# Side-chain changes in a nanobody designed against thioredoxin

The target is thioredoxin from Methanosarcinaceae.

Target sequence: MNEDDFNESDVIEATDENWEELIENQEKPMVVMFYLPTCAHCKDIEPYFRQYATEFRDSCTFIRMNGLLSARTARRYAVRATPTFKFFCRGKPIKEEVGMVYPSILRKSIEDLVRHGNECVLHTTPMPDEVSPYE

Starting nanobody, numbered sequentially along its chain: QWQLVESGGGLVQAGGSLRLSCTASGFTNIIEIMGWYRQTAGNEREWVALITRSMRTDYADSVKGRFTISRDNAKNTVYLQMNSLKPEDTAVYYCTAVEDVKSSGLMLFYWGQGTPVTVSS

In silico complex, binder last:
Amino acid sequence: MNEDDFNESDVIEATDENWEELIENQEKPMVVMFYLPTCAHCKDIEPYFRQYATEFRDSCTFIRMNGLLSARTARRYAVRATPTFKFFCRGKPIKEEVGMVYPSILRKSIEDLVRHGNECVLHTTPMPDEVSPYE
Amino acid sequence: QWQLVESGGGLVQAGGSLRLSCTASGFTNIIEIMGWYRQTAGNEREWVALITRSMRTDYADSVKGRFTISRDNAKNTVYLQMNSLKPEDTAVYYCTAVEDVKSSGLMLFYWGQGTPVTVSS
């Protein structure tokens, strides 16, 4: 058995305590699944989410957050249902998928996010006052 | 139209007890999870206790052993028994409910208006 076959933590568990660090240090597009343990559709989609996390690990960061236990972050992004997938580019939410999401639709959304990966990196990086008016 | 109505808040001496209640009405689907959050002055809301329809409970570490959550499924009412209260328990307590919309596969979150609790030293 090859250890490269394990899906061993390609999905980051985020909470209200570490969310700010994750979003501030974003180097790749991010997709966040807001879930509840008792949510049937969350359980159905999670294996695919983990599979995609392994598949796209070099081009996208995959995060899951408990929507009730991390209420501060859920409220910040207006998450009022699970499952909710939020897609982040340059520290900002740019898309969401709410409710029954077929794996193929989720994959397509991830592929679209990754395709524009350079646009999601903070191109106006490290010049705070200048925010780079030319690029 | 849905409602979550909290009651039972107030002023209490440290070491005392209060019992909060919250009744959900106007929901067309089963309320799978009910619970409580609180917000202290100058801070964001934090989770306190949650209870499922099957009576499974979960508590924040700061209240374990002192607070007890329970619910009456027939009345769609959740209770929080708060014992051994401390000044740091002073907060606005918010009821929450999670509606299970099985036809759409969604679990929807709802919040009450809050009931203030003050614990004096």
């Amino acid at each position: 058995m090859n250890e490269d076959d394990f899906n061993e933590s390609d999905v980051i568990e985020a909470t209200d305590e570490n969310w700010e660090e994750l979003i501030e240090n974003q180097e790749k597009p991010m997709v966040v699944m807001f879930y509840l343990p008792t949510c049937a559709h969350c359980k159905d989609i999670e294996p695919y989410f983990r599979q995609y996390a392994t598949e796209f690990r070099d081009s996208c960061t995959f995060i899951r957050m408990n929507g009730l236990l991390s209420a501060r972050t859920a409220r910040r992004y207006a998450v009022r249902a699970t499952p909710t997938f939020k897609f982040f580019c340059r520290g900002k939410p740019i898309k969401e998928e709410v409710g029954m999401v077929y794996p193929s639709i989720l994959r397509k959304s991830i592929e679209d996010l990754v395709r524009h990966g350079n646009e999601c990196v903070l191109h106006t990086t490290p010049m705070p006052d200048e925010v780079s008016p030319y690029e | 139209q849905w409602q979550l109505v909290e009651s039972g808040g107030g002023l209490v001496q440290a070491g005392g007890s209060l019992r909060l209640s919250c009744t959900a009405s106007g929901f067309t689907n089963i309320i799978e999870i009910m619970g409580w959050y609180r917000q202290t002055a100058g801070n964001e809301r934090e989770w306190v206790a949650l209870i499922t329809r099957s009576m499974r409970t979960d508590y924040a570490d700061s209240v374990k052993g002192r607070f007890t959550i329970s619910r009456d499924n027939a009345k769609n009412t959740v209770y929080l028994q708060m014992n051994s209260l401390k000044p740091e328990d002073t907060a606005v307590y918010y009821c929450t409910a999670v509606e299970d919309v099985k036809s759409s596969g969604l679990m929807l979150f709802y919040w009450g208006q809050g009931t203030p609790v003050t614990v004096s030293s």

Nothing here is measured in the laboratory: every structure and every outcome is a computational prediction.

## 1. Ser104→Gly and Phe109→Tyr

The first design makes two changes in the binder's CDR3 loop. Ser104 grazes target His41 and Met100, while Phe109 rests against target Leu36, Gly67, Leu68, Arg80 and Thr82 and shares a backbone hydrogen bond with Arg80.

This design is expected to be a weaker binder than the starting nanobody, which remains the parent sequence. It cannot be placed reliably on the target. Glycine may loosen the loop, or the tyrosine hydroxyl may be costly to bury, but the two effects cannot be separated.

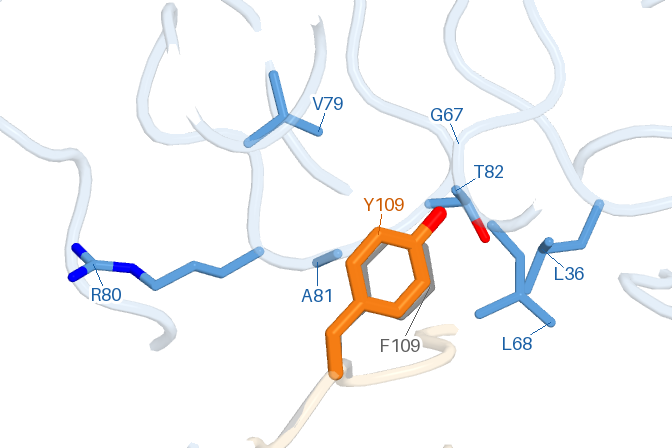
Phe109→Tyr, with the old side chain in gray, the new one in orange and target residues, including Leu36, Leu68 and Arg80, in blue. The close-ups each come from a single predicted structure, whose polar contacts are dashed; the text goes by what most predictions agree on, which may be fewer bonds.

## 2. Met107→Phe

Binder Met107, also in CDR3, lies against target Leu36 and Cys39, and its backbone hydrogen-bonds to that of target Thr82.

With phenylalanine here, the nanobody is expected to be a much weaker binder than the parent sequence. No dependable pose emerges. In the loop as it stands, a rigid ring may be harder to accommodate than flexible methionine.

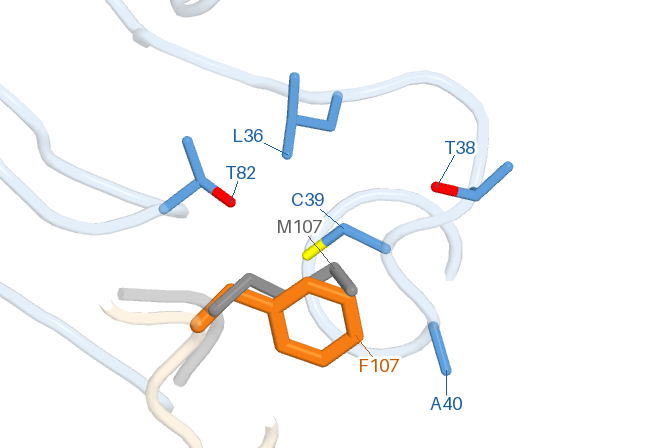
Met107→Phe beside target Leu36, Thr38, Cys39 and Thr82.

## 3. Met107→Leu

Leucine now replaces the same binder methionine next to target Leu36 and Cys39.

A weaker binder is expected, and Met107 stays. The modelled complex is too uncertain to interpret, but since both residues are hydrophobic, the loss probably reflects leucine's shorter, branched shape.

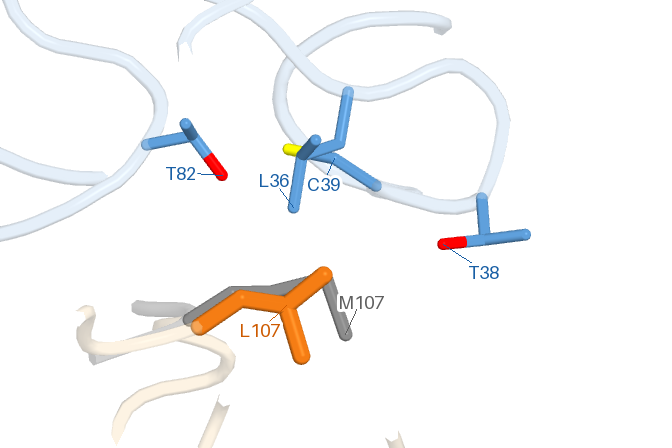
Met107→Leu with target Leu36, Thr38, Cys39 and Thr82.

## 4. Val98→Met

The binder's Val98, near the start of CDR3, touches target Leu68, as do binder Ile33, Tyr37, Leu50 and Phe109.

The methionine design is expected to be a much weaker binder and is set aside. Its position on the target is unresolved. A longer side chain plausibly crowds the hydrophobic cluster around target Leu68.

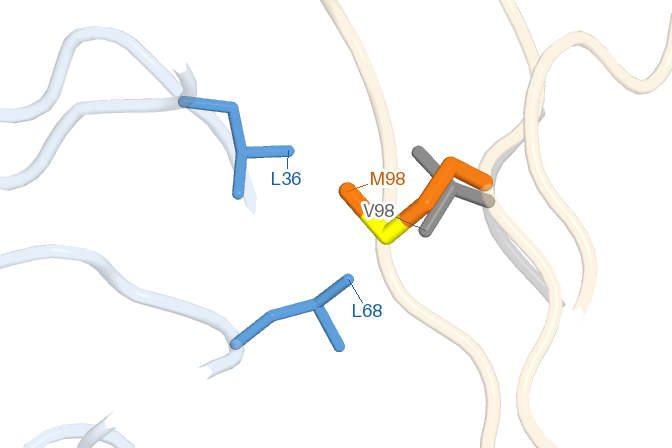
Binder Val98→Met near target Leu36 and Leu68.

## 5. Leu106→Asp

In CDR3, binder Leu106 contacts the target's Val98 and Gly99. Aspartate puts a negative charge in place of its hydrocarbon tip.

The design is expected to bind about as well as the parent sequence, which is retained. Asp106 keeps the contact with target Gly99 but loses target Val98, suggesting that the latter contributes little in this version of the loop.

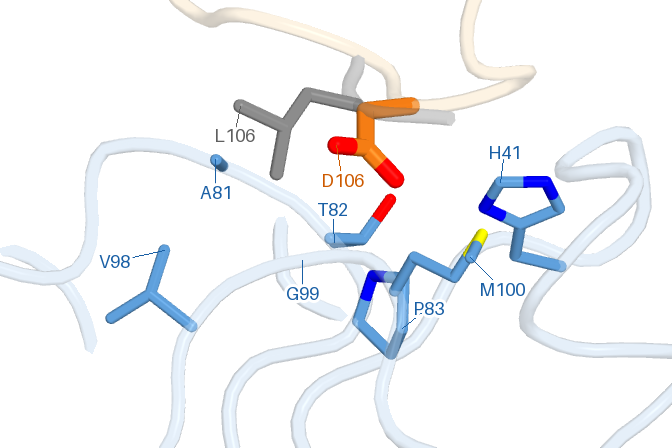
Leu106→Asp among target Ala81, Val98, Gly99 and Met100.

## 6. Asp58→Lys

Binder Asp58, in CDR2, has no consistent contact with the target. Lysine reverses its charge and lengthens the side chain.

The result is expected to be a stronger binder and becomes the parent sequence. Lys58 reaches target Leu69, and binder Trp47, in the framework, gains a hydrogen bond to that leucine's backbone. Because the partner is uncharged, the benefit may come from lysine's long hydrocarbon stem more than from its charge.

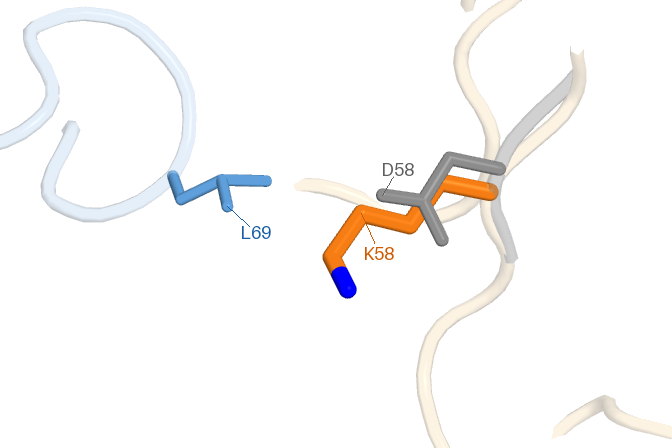
Asp58→Lys next to target Leu69.

## 7. Met107→Leu

With Lys58 in place, binder Met107 touches target Thr38 as well as Leu36 and Cys39. It is changed to leucine in this background.

Relative to the new parent sequence, this is expected to be a weaker binder, so methionine is kept. Leu107 preserves the contacts with target Leu36 and Cys39 and the backbone bond to Thr82, but misses Thr38. Reduced reach is the likely cost.

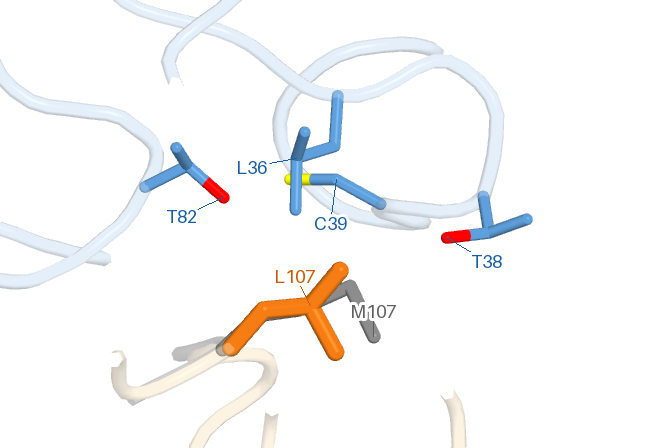
Met107→Leu alongside target Leu36, Thr38, Cys39 and Thr82.

## 8. Phe109→Tyr

This change, now made alone, adds a hydroxyl to the binder ring seated among target Leu36, Gly67, Leu68, Arg80 and Thr82.

The design is expected to be a much weaker binder and is dropped. Yet Tyr109 keeps those contacts and adds target Val79, while binder Glu44 gains a salt bridge to target Arg72. The contacts do not explain the loss. One possibility is that the hydroxyl gives up water without finding a hydrogen-bond partner in the pocket.

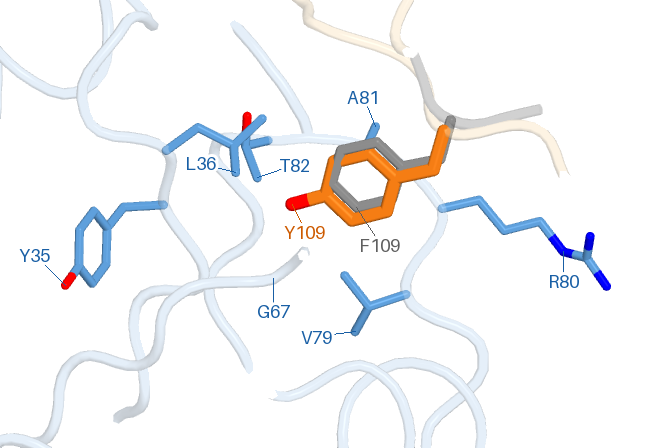
Phe109→Tyr surrounded by target Tyr35, Leu36, Gly67, Val79 and Arg80.

## 9. Leu106→Val and Phe109→Arg

Binder Leu106, which here touches target Gly99, is shortened, and a charged side chain replaces the Phe109 ring beside target Leu36 and Leu68.

Together the changes are expected to give a much weaker binder, and neither is kept. The prediction settles on no reliable arrangement. Burying arginine among leucines is a likely penalty, although valine may contribute too.

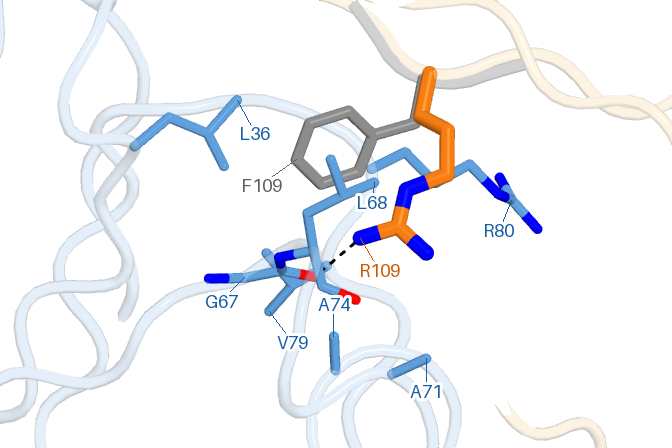
Phe109→Arg with target Leu36, Leu68, Ala71, Val79 and Arg80.

## 10. Lys102→Pro and Met107→Leu

Binder Lys102 lies in CDR3 without a lasting target contact. Its change to proline is paired with leucine in place of Met107, which meets target Leu36, Thr38 and Cys39.

This combination is expected to be a weaker binder, leaving the parent sequence unchanged. Pro102 also finds no steady partner, and Leu107 again loses target Thr38. The resemblance to design 7 suggests that proline does not compensate for leucine's shape.

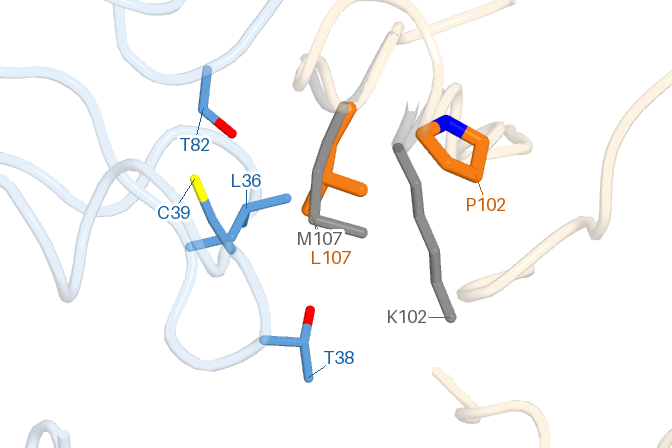
Met107→Leu, made with Lys102→Pro, near target Leu36, Thr38, Cys39 and Thr82.

## 11. Lys102→Pro and Met107→Phe

Proline again replaces the binder's unengaged Lys102, while phenylalanine takes the place of Met107 against target Leu36, Thr38 and Cys39.

The design is expected to be a stronger binder, and both changes enter the parent sequence. Phe107 contacts target Thr38, Cys39 and His41, keeping the backbone bond to Thr82, while Pro102 brushes His41. Binder Asp100 gains a hydrogen bond to target His41, binder Gly105 gains a backbone bond to target Met100, and binder Leu106 takes over from Leu108 against target Ala81.

Phenylalanine was strongly unfavorable in design 2, which lacked both Lys58 and Pro102. Proline may restrict the loop to a shape that accommodates the ring, but the gain belongs to the pair in this background.

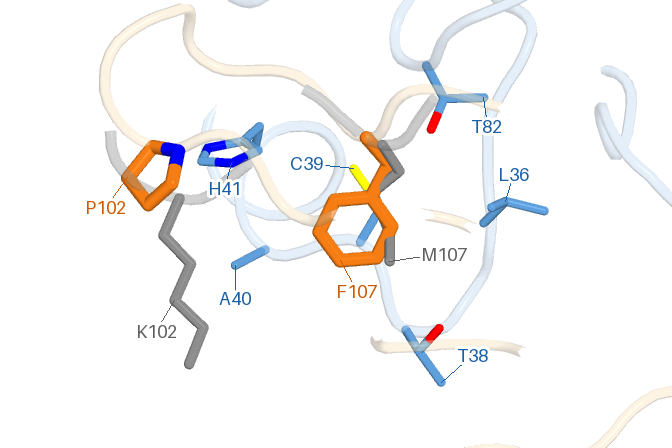
Met107→Phe, made with Lys102→Pro, near target Thr38, Cys39, His41 and Thr82.

## 12. Pro102→Glu

Binder Pro102, only in glancing contact with target His41, becomes a more flexible, negatively charged glutamate.

A much weaker binder is expected, so proline stays. Glu102 still skims target His41, but binder Asp100 and Phe107 both lose that histidine, with Phe107 now touching target Leu36. Binder Leu106 also leaves target Ala81. These indirect losses support a role for proline in shaping the loop, though glutamate's charge could also matter.

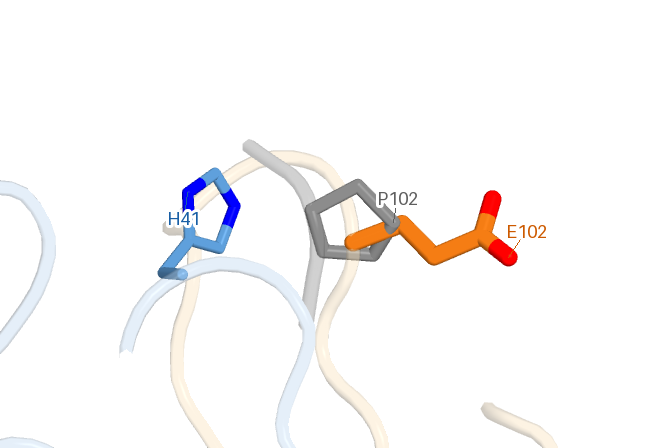
Pro102→Glu beside target His41.

## 13. Leu108→Arg

In the current parent sequence, Leu108 of CDR3 makes only marginal contact with target Arg80 and Ala81.

With arginine here, the nanobody is expected to be a stronger binder, and the change is carried forward. Arg108 touches the same residues just as lightly, so the contacts offer no explanation. A polar side chain may simply suit the edge of the interface better than leucine.

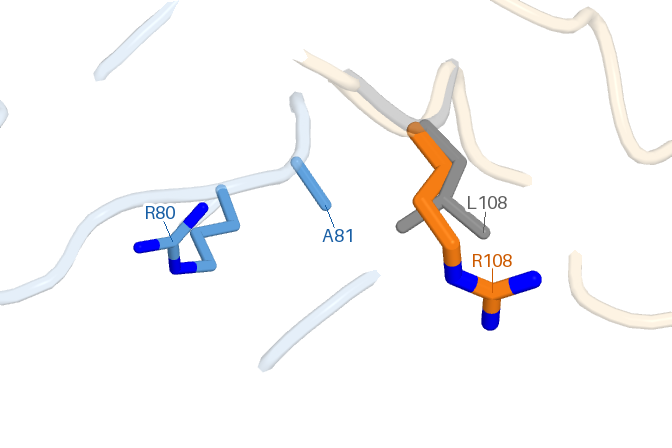
Leu108→Arg next to target Arg80 and Ala81.

## 14. Leu106→Asn

Binder Leu106 now rests on target Ala81 and Gly99. Asparagine is similar in size but polar.

This design is expected to be a much weaker binder than the parent sequence and is not retained. Asn106 keeps both contacts, but binder Asp100 and Phe107 lose target His41, and the backbone bond from binder Gly105 to target Met100 disappears. Since aspartate was tolerated in design 5, leucine may have become important only as a support for the rearranged loop.

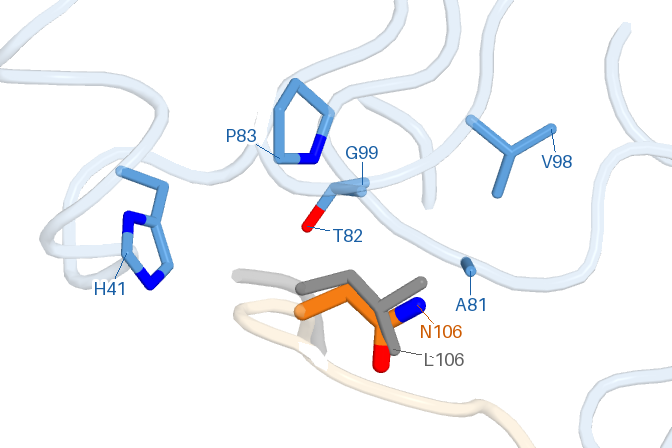
Leu106→Asn among target His41, Ala81, Val98 and Gly99.

## 15. Phe109→Leu

A smaller hydrophobic residue replaces binder Phe109, which now spans target Leu36, Gly67, Leu68, Arg80, Ala81 and Thr82.

The leucine design is expected to be a weaker binder, and phenylalanine remains. Leu109 holds target Leu68, Arg80 and Ala81, along with the backbone bond, but loses Leu36, Gly67 and Thr82. It probably matches the pocket's chemistry while leaving part of it unfilled.

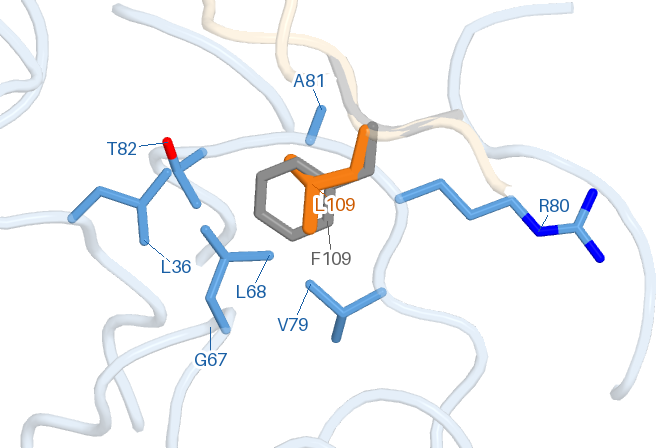
Phe109→Leu with target Leu36, Gly67, Leu68, Arg80 and Thr82.

## 16. Leu106→His

Histidine puts a polar ring where binder Leu106 meets target Ala81 and Gly99.

The change is expected to make a much weaker binder, so the parent sequence stands. His106 touches the same residues, leaving the loss unexplained by contacts alone. Taken with design 14, it suggests that this form of the loop prefers a nonpolar side chain here.

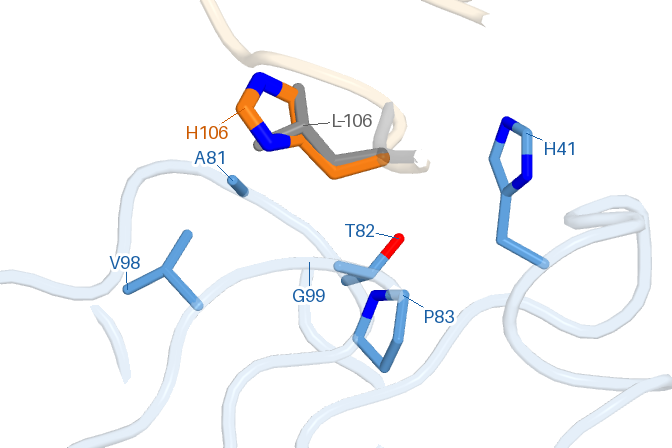
Leu106→His near target His41, Ala81, Val98 and Gly99.

## What the predictions favor

The best overall is design 13, which carries Asp58→Lys, Lys102→Pro, Met107→Phe and Leu108→Arg. Its interface is confidently modelled, and it is expected to be a much stronger binder than the starting nanobody.

Final sequence: QWQLVESGGGLVQAGGSLRLSCTASGFTNIIEIMGWYRQTAGNEREWVALITRSMRTKYADSVKGRFTISRDNAKNTVYLQMNSLKPEDTAVYYCTAVEDVPSSGLFRFYWGQGTPVTVSS

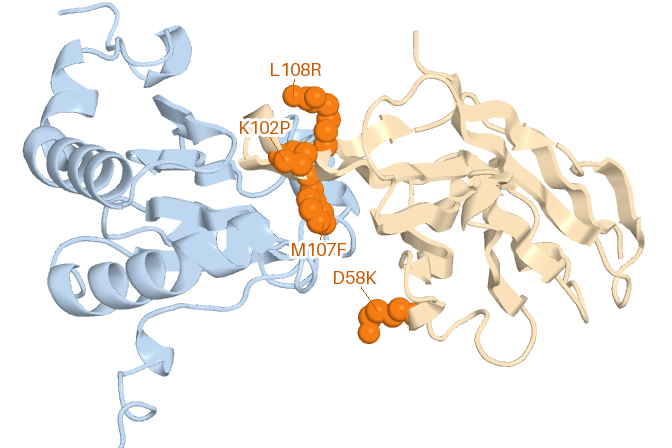
The whole final complex, with the target in pale blue, the binder in pale orange and the side chains that differ from the start as orange spheres.

The predictions favor a close hydrophobic fit around target Leu68, supplied by binder Ile33, Tyr37, Leu50, Val98 and Phe109. Binder position 98 does better with compact valine than with methionine, and position 109 with a full nonpolar ring. Next to this cluster, binder Trp47 and the long side chain of Lys58 cover target Leu69.

CDR3 carries much of the remaining interface, with backbone hydrogen bonds from binder Gly105, Phe107 and Phe109 to target Met100, Thr82 and Arg80, respectively. Phenylalanine at 107 is favored only in designs that also have Pro102, a combination that brings both Phe107 and Asp100 against target His41. That loop prefers hydrophobic leucine at 106, while the peripheral position 108 does better with arginine.

The predictions argue against a hydroxyl, a smaller side chain or probably a charge at binder position 109, and against methionine at 98 or leucine at 107. Once Pro102 and Phe107 are paired, they also argue against exchanging the proline for glutamate or placing a polar residue at 106.